# A minibinder against an LpdD-like domain from Ammonifex

The binder covers a surface of the Ammonifex LpdD-like chaperone-like domain-containing protein made of an exposed, threonine-rich strand, an adjoining loop and the side of a helix. Arginines are scattered across it, and a small hydrophobic patch lies at one end of the strand.

Target sequence: MLDFPEGVEVFTVTAGEEPLRLVFLVTRTREGIIVQLLGGDKPHVGAIVLSLPRPSRSVPEERRTTTTVLPLYGHQDDEVARPVAEELARKSGQPVVVVAGIHIDQASAADIERIKLYTQEGLRLLLQNFF

Starting binder, 77 residues: MRIFVYIDDDDSDNLKIFLEEYGPAEIYREIQEKGLTTFLEIGEFVSKKLKNYQIPGVTVEKVEIKPDYLKIELRIR

Here is the predicted structure of the unmutated complex.
Amino acid sequence: MLDFPEGVEVFTVTAGEEPLRLVFLVTRTREGIIVQLLGGDKPHVGAIVLSLPRPSRSVPEERRTTTTVLPLYGHQDDEVARPVAEELARKSGQPVVVVAGIHIDQASAADIERIKLYTQEGLRLLLQNFF
Amino acid sequence: MRIFVYIDDDDSDNLKIFLEEYGPAEIYREIQEKGLTTFLEIGEFVSKKLKNYQIPGVTVEKVEIKPDYLKIELRIR
């Protein structure tokens, strides 16, 4: 059992079915959310995404984001991670970091679409934990 | 190393704040002096100015302007 600092909570959310089951390992702090989004046959580090929310001045109660993506060597994990980071930041009003590494050898277009669907399912579950 | 920055701003304030905090201060001041107000006006101006700026260790490779966000692609040496 890990001993966390005060104000730190760790939990997981899973979505989808093997071989494309996704795991969201979440660390929640007082002022930010850290997510590890992992799945497939060779989970790894394929992208790092930081999303920072700001209140919209023109549309009350909406938030806008500035999102920084560090994509690694030919990986497209950033395209899956970015929507997760942005939506969590908009809804929570907190900074969000997502590290994603989802790998399927010879991924088909259907595999990619399923990964997107499972990502949205997991995101919905995460939003239930925060709002 | 490549870095992408997505600035989600259809009311221009988020882009202005980003430029004020992280961008060249001269670009932010020029936007104010010229009275640029829309996201697309500011985005097009920023695209031209950033491609001309020399920042040690940083190359601006691409600036994409969409109606509701701006994407900056950077290479860090």
């Amino acid at each position: 059992m890990l001993d966390f600092p005060e104000g730190v909570e760790v939990f997981t959310v899973t979505a989808g079915e093997e071989p494309l089951r996704l795991v969201f390992l979440v660390t929640r702090t007082r002022e930010g959310i850290i997510v590890q989004l992992l799945g497939g046959d060779k989970p790894h580090v394929g992208a790092i995404v930081l999303s920072l929310p700001r209140p919209s001045r023109s549309v009350p109660e909406e938030r806008r984001t500035t999102t920084t993506v560090l994509p690694l060597y030919g990986h497209q994990d950033d395209e899956v991670a970015r929507p997760v980071a942005e939506e969590l930041a908009r809804k929570s009003g907190q900074p969000v970091v997502v590290v994603a590494g989802i790998h399927i050898d010879q991924a088909s277009a259907a595999d990619i679409e399923r990964i997107k669907l499972y990502t949205q399912e997991g995101l919905r579950l995460l939003l239930q934990n925060f709002f | 190393m490549r870095i992408f920055v997505y600035i989600d701003d259809d009311d221009s304030d988020n882009l202005k704040i980003f430029l004020e905090e992280y961008g060249p201060a001269e670009i932010y001041r020029e936007i104010q002096e010229k009275g640029l107000t829309t996201f697309l006006e500011i985005g097009e101006f920023v695209s031209k100015k950033l491609k001309n700026y020399q920042i040690p260790g940083v190359t601006v490779e691409k600036v994409e302007i969409k109606p509701d966000y701006l994407k900056i692609e950077l290479r860090i040496r």

All structures and outcomes here are computed, so they describe the predicted quality of an interface and have not been tested by experiment.

At the start, binder F4, Y6 and D8 on the first strand pair their backbones with target V69, T67 and T65. The binder's following loop and first helix lie against target R54, R57, S58, R64 and T66. Each round makes replacements in the running best, initially the starting binder, and is compared with it.

## Round 1: M1N+V5Q+D8S

The calculation disfavors M1N+V5Q+D8S, all on the binder's first strand. N1 loses a marginal contact with target L70, while Q5 gains a hydrogen bond to target T68. S8 keeps the strand pairing and adds hydrogen bonds to target T65 and R54, but gives up the salt bridge to R90. Binder D13 also loses its salt bridge to target R57. Lost charge pairing may outweigh the gains, though the replacements cannot be judged separately.

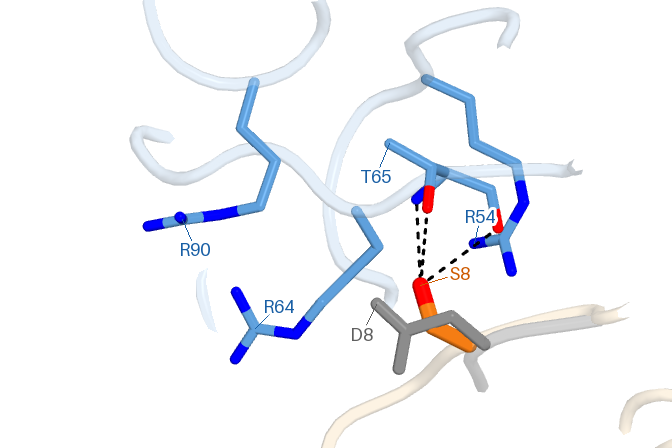
D8S with target R54, R64, T65 and R90, showing the old side chain in gray, the new one in orange and target residues in blue. In every panel, a dashed line is a polar contact in that particular model; a bond that most other predictions lack is treated as absent in the text.

## Round 2: Y6W

Y6W is neither favored nor disfavored, so the running best keeps tyrosine. Tryptophan preserves the backbone bond to target T67 and still rests against R82, but no longer against V69. Either aromatic ring seems a suitable partner for the arginine.

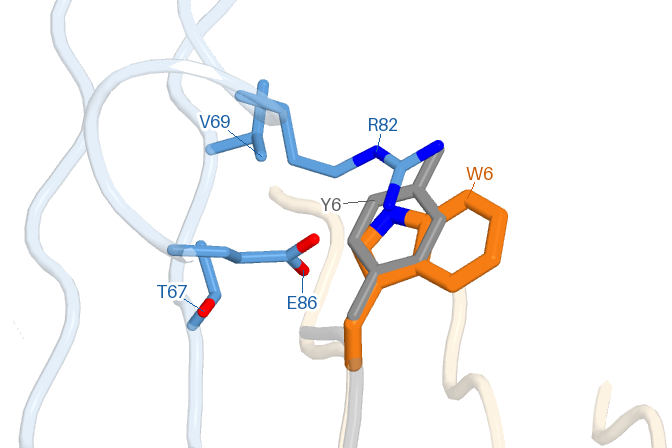
Y6W with target T67, V69, R82 and E86.

## Round 3: I7T

I7T is strongly disfavored by the calculation. Binder I7, on the first strand, only grazes target T65 and T66, yet the threonine variant has no reliably predicted pose. The old contacts do not explain this. Isoleucine may support the binder's own fold in a way that a smaller, polar residue cannot.

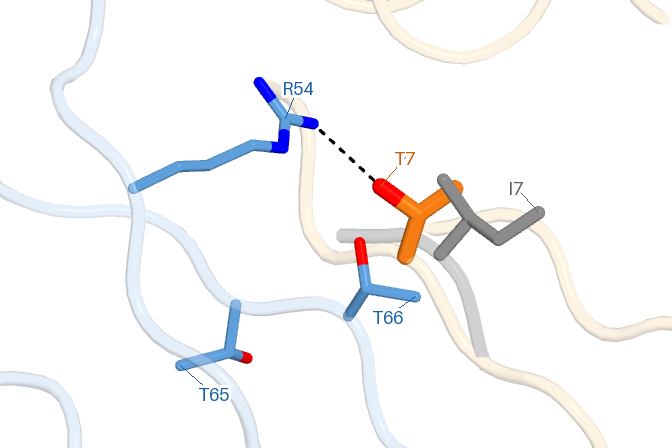
I7T with target R54, T65 and T66.

## Round 4: M1I

The calculation disfavors M1I. At the tip of the binder's first strand, methionine and isoleucine alike just brush target L70, so the contacts offer no explanation.

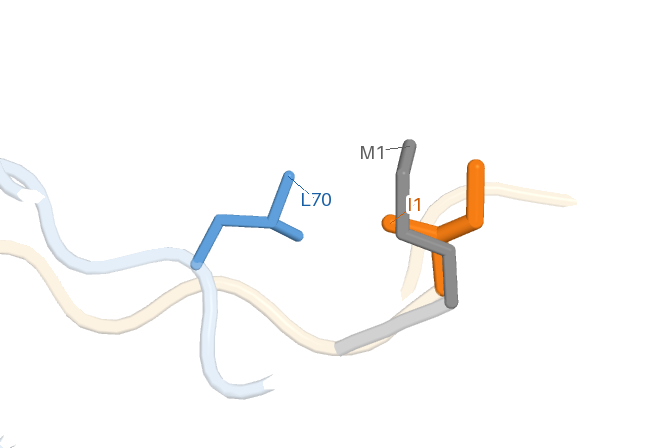
M1I with target L70.

## Round 5: F4R

F4R is disfavored. Arginine keeps the binder's backbone bond and side-chain contact with target V69 and adds a salt bridge to D78, but loses the ring's contact with P71. Farther off, binder D13 lets go of target R57. An exposed salt bridge is probably a poor exchange for covering the hydrophobic patch.

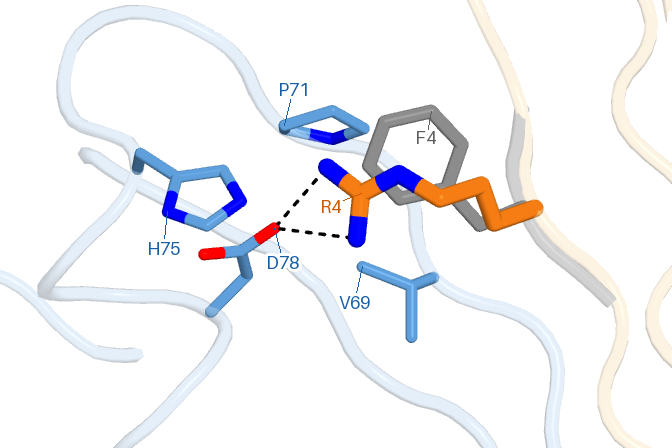
F4R with target V69, P71, H75 and D78.

## Round 6: Y6N+D11H+D13E

With Y6N+D11H+D13E, the design is heavily disfavored and cannot be placed on the target with confidence. In the running best, binder Y6 lies against target V69 and R82, loop residue D11 hydrogen-bonds to target S58, and helix residue D13 pairs with target R57. The variant removes a ring, removes a negative charge and lengthens an acid, any of which could be responsible.

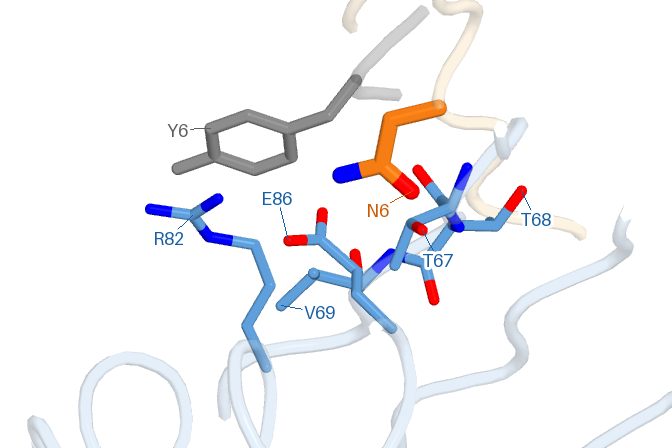
Y6N with target T67, T68, V69, R82 and E86, the variant laid onto the earlier design's pose.

## Round 7: E21V

The calculation strongly disfavors E21V. Binder E21, in the first helix, forms a salt bridge with target R54, and with valine no dependable pose emerges. Valine cannot pair with the arginine and is also a poorer helix former, so both effects may contribute.

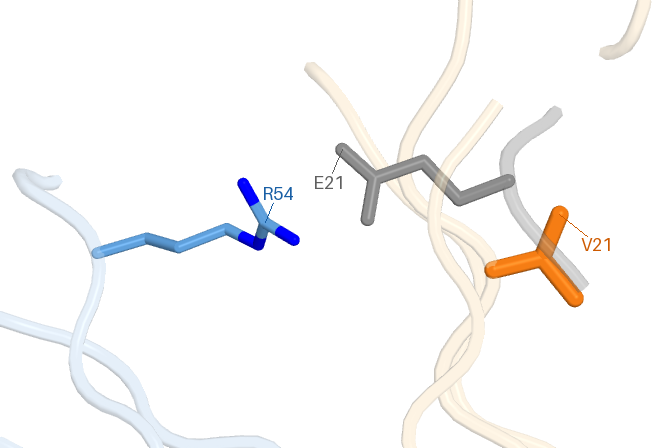
E21V with target R54, the variant laid onto the earlier design's pose.

## Round 8: F4Y+D8E+G43A

F4Y+D8E+G43A is favored by the calculation and becomes the running best. Binder Y4 covers target V69 and P71 as phenylalanine did. The longer E8 keeps the salt bridge to target R90 and adds hydrogen bonds to the side chain and backbone of T65. A43 makes no lasting target contact, though alanine may stabilize the binder's third helix. The clearest contact gain is at E8, but its share of the improvement is unknown.

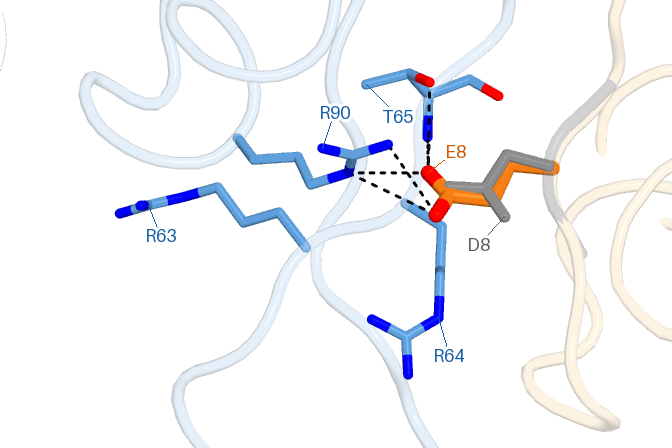
D8E with target R63, R64, T65 and R90.

## Round 9: Y4F+E8D+S12T

The calculation disfavors Y4F+E8D+S12T, which undoes part of the previous round. Binder F4 keeps the same contacts, while D8 still reaches target R90 but loses the extra hydrogen bonds to T65. In the binder's loop, T12 drops the contact serine made with target S56, and elsewhere binder E21 parts from target R54. This fits a preference for glutamate at position 8 without isolating it.

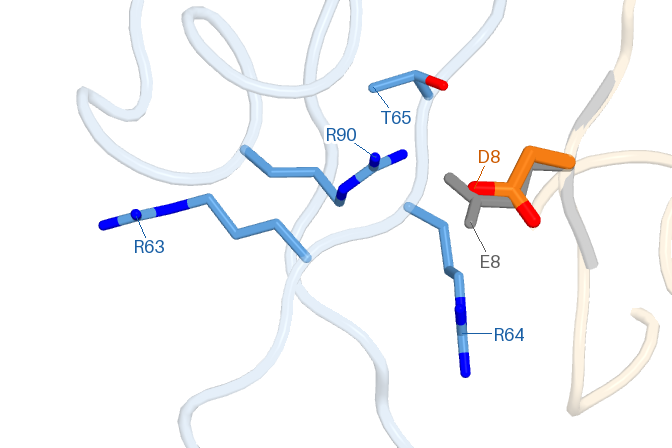
E8D with target R63, R64, T65 and R90.

## Round 10: S12G

S12G is favored and is carried forward. Glycine gives up the contact with target S56, but its neighbors gain: binder D11 exchanges a backbone hydrogen bond to target S58 for side-chain contact and hydrogen bonding, and binder D13 settles against target R57. Glycine allows backbone angles that other residues resist, which may help the loop present these acids.

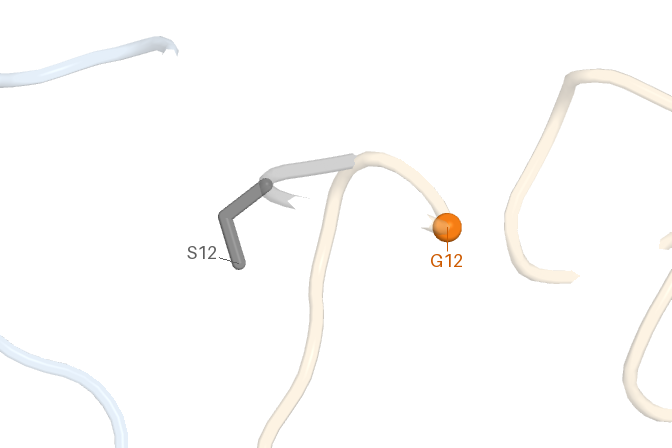
S12G with the old binder laid onto the new pose and no target residue near enough to be drawn.

## Round 11: I17Q+N52G

The calculation favors I17Q+N52G, and both replacements join the running best. In the binder's first helix, I17 simply leans on target R54, whereas Q17 also hydrogen-bonds to it, its amide suiting the arginine's polar tip. Binder D10 and D11 add hydrogen bonds to target S56 and R57, respectively. Position 52, on the binder's second strand, stays clear of the target. Q17 is the more direct explanation, but G52 may contribute.

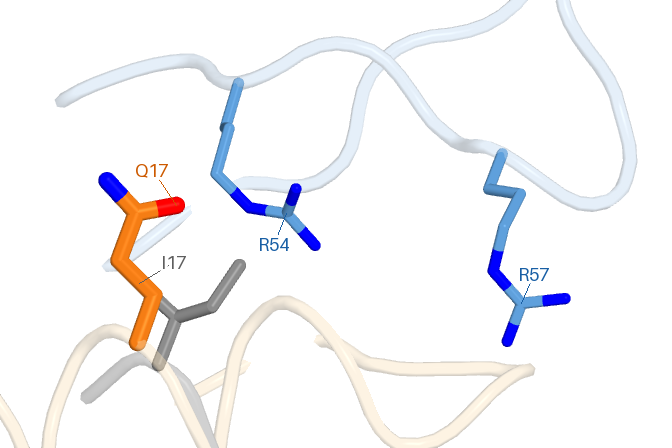
I17Q with target R54 and R57.

## Round 12: K66F

K66F makes no appreciable difference to the calculation and is not kept. Neither side chain at this position on the binder's third strand has a stable target contact. Binder Y4 loses side-chain contact with target V69, apparently at little cost.

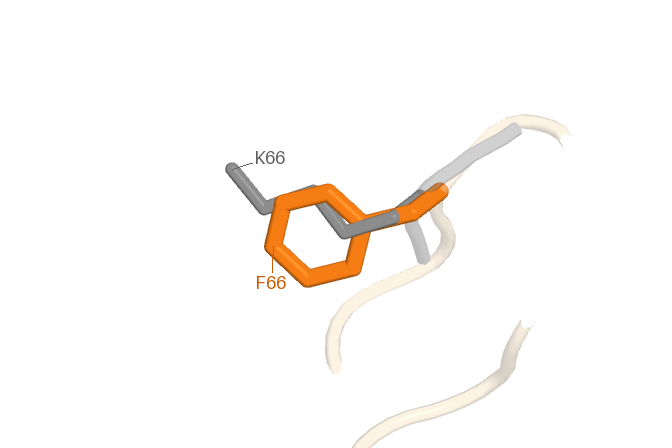
K66F, with no target residue near enough to be drawn.

## Round 13: R2K+I3L

R2K+I3L comes out level with the running best, which stays as it is. On the binder's first strand, K2 skims target V69, L70 and P71 just as arginine does. L3 keeps the hydrophobic contact with target L70 and extends to T68, while binder D10 loses hydrogen bonds to target S56 and S58. These conservative replacements seem tolerated together.

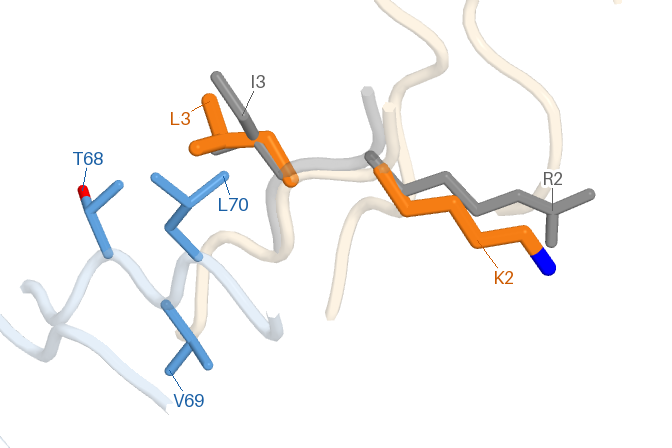
I3L and R2K with target T68, V69 and L70.

## Round 14: R2K+T38S

The calculation has no preference for or against R2K+T38S, and neither is adopted. Binder K2 again remains at the margin of the interface, and loop position 38 makes no persistent target contact. Binder D10 again loses its bond to target S56, suggesting that this bond is dispensable.

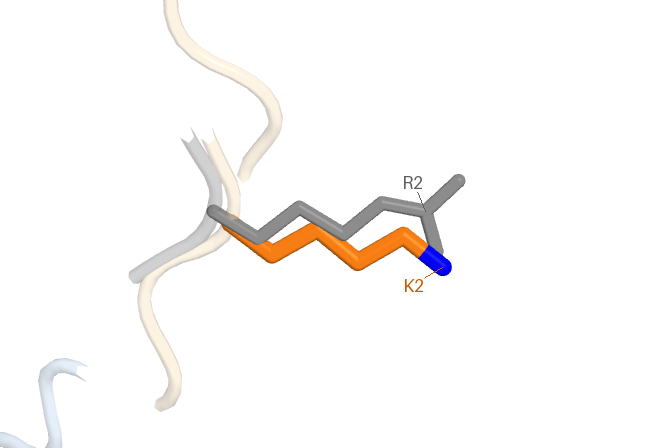
R2K, with no target residue near enough to be drawn.

## Round 15: D9H+D11E

D9H+D11E is disfavored by a wide margin. In the binder's loop, position 9 hardly meets target R64 before or after. D11, however, is closely hydrogen-bonded to target R57 and S58, and E11 retains none of this. Binder N14 also loses bonds to target R54 and T65. Glutamate may be too long for this snug fit, although the charge removed at position 9 could matter too.

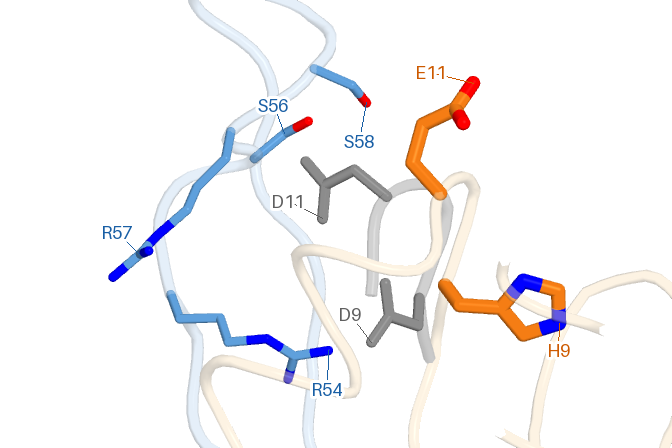
D11E and D9H with target R54, S56, R57 and S58.

## Round 16: Y4L+E8G+F18V

The calculation disfavors Y4L+E8G+F18V. Binder L4 still covers target V69 and P71. G8 retains only the backbone pairing with target T65, losing the R90 salt bridge and all other contacts. In the binder's first helix, V18 scarcely reaches target T66, on which phenylalanine rests. The losses at positions 8 and 18 are plausible causes, but are not tested apart.

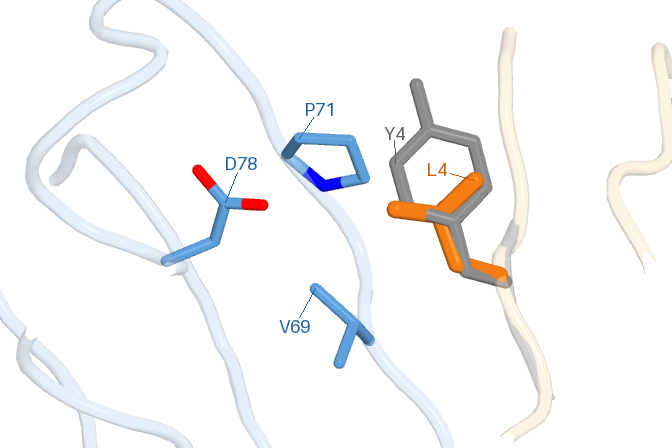
Y4L with target V69, P71 and D78.

## Round 17: V5A

V5A is disfavored. Binder V5 has only glancing contact with target T66, T67 and T68, and alanine withdraws from T66. Binder D10 and D11 also lose some contacts with target S56, R57 and R64. Valine suits a strand better than alanine does, so it may help hold the binder's pairing edge in shape.

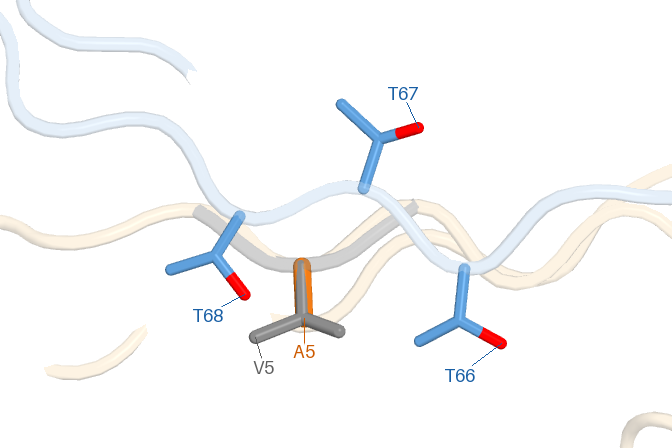
V5A with target T66, T67 and T68.

## Round 18: Y6H+E8L

The calculation strongly disfavors Y6H+E8L, although the binder's strand stays paired at both positions. H6 still meets target R82 but leaves V69, as tryptophan did without penalty. L8 touches target T65, but loses the side-chain hydrogen bonds there, the contact with R64 and the salt bridge to R90. A hydrocarbon probably fits this charged spot poorly, and the smaller ring at position 6 may add to the cost.

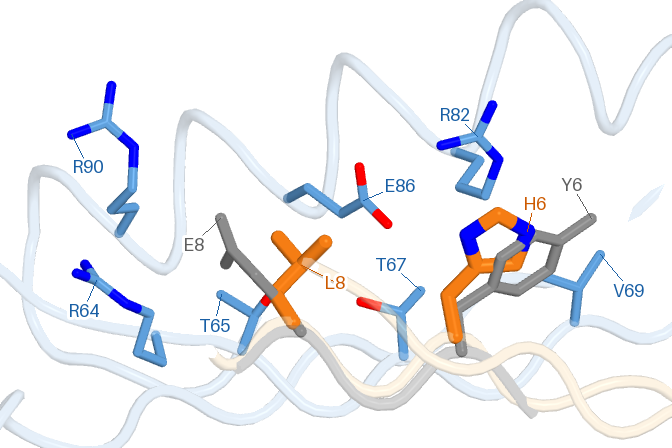
Y6H and E8L with target R64, T65, T67, V69, R82, E86 and R90.

## The final design

The overall best is the design from round 11, carrying F4Y+D8E+S12G+I17Q+G43A+N52G. The calculation strongly favors it over the start, and its interface is predicted with confidence.

Final binder: MRIYVYIEDDDGDNLKQFLEEYGPAEIYREIQEKGLTTFLEIAEFVSKKLKGYQIPGVTVEKVEIKPDYLKIELRIR

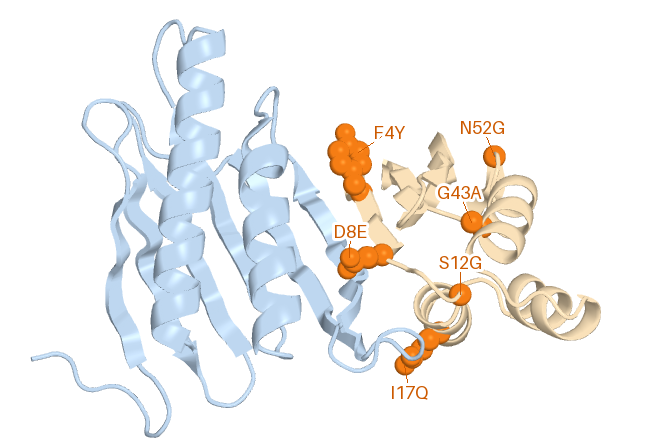
The whole final complex, with the target in pale blue, the binder in pale orange and side chains that differ from the start as orange spheres.

## What this target wants from a binder

The predictions favor a strand that pairs with target T65, T67 and V69 through binder positions 8, 6 and 4. Its side chains match the surface beside them: isoleucine or leucine at 3 against target L70, an aromatic ring at 4 over V69 and P71, and tyrosine or tryptophan at 6 against R82. At 8, the favored designs carry glutamate, which reaches both target T65 and R90.

Around the target's loop, the favored binder is acidic and polar. Its D10, D11 and D13 meet target R64, S58 and R57, helped by glycine at 12. From its first helix, N14 and Q17 hydrogen-bond to target R54, while F18 rests on target T66.

The predictions argue against arginine at binder position 4 and valine at 21, even though the E21 salt bridge is not among the final design's main contacts. Variants that remove the acid at 8 or replace D11 are also disfavored, always alongside other replacements. Finally, the predictions favor keeping binder M1, V5 and I7: each makes little contact with the target, yet a single replacement at any of them lowers the computed quality of the interface.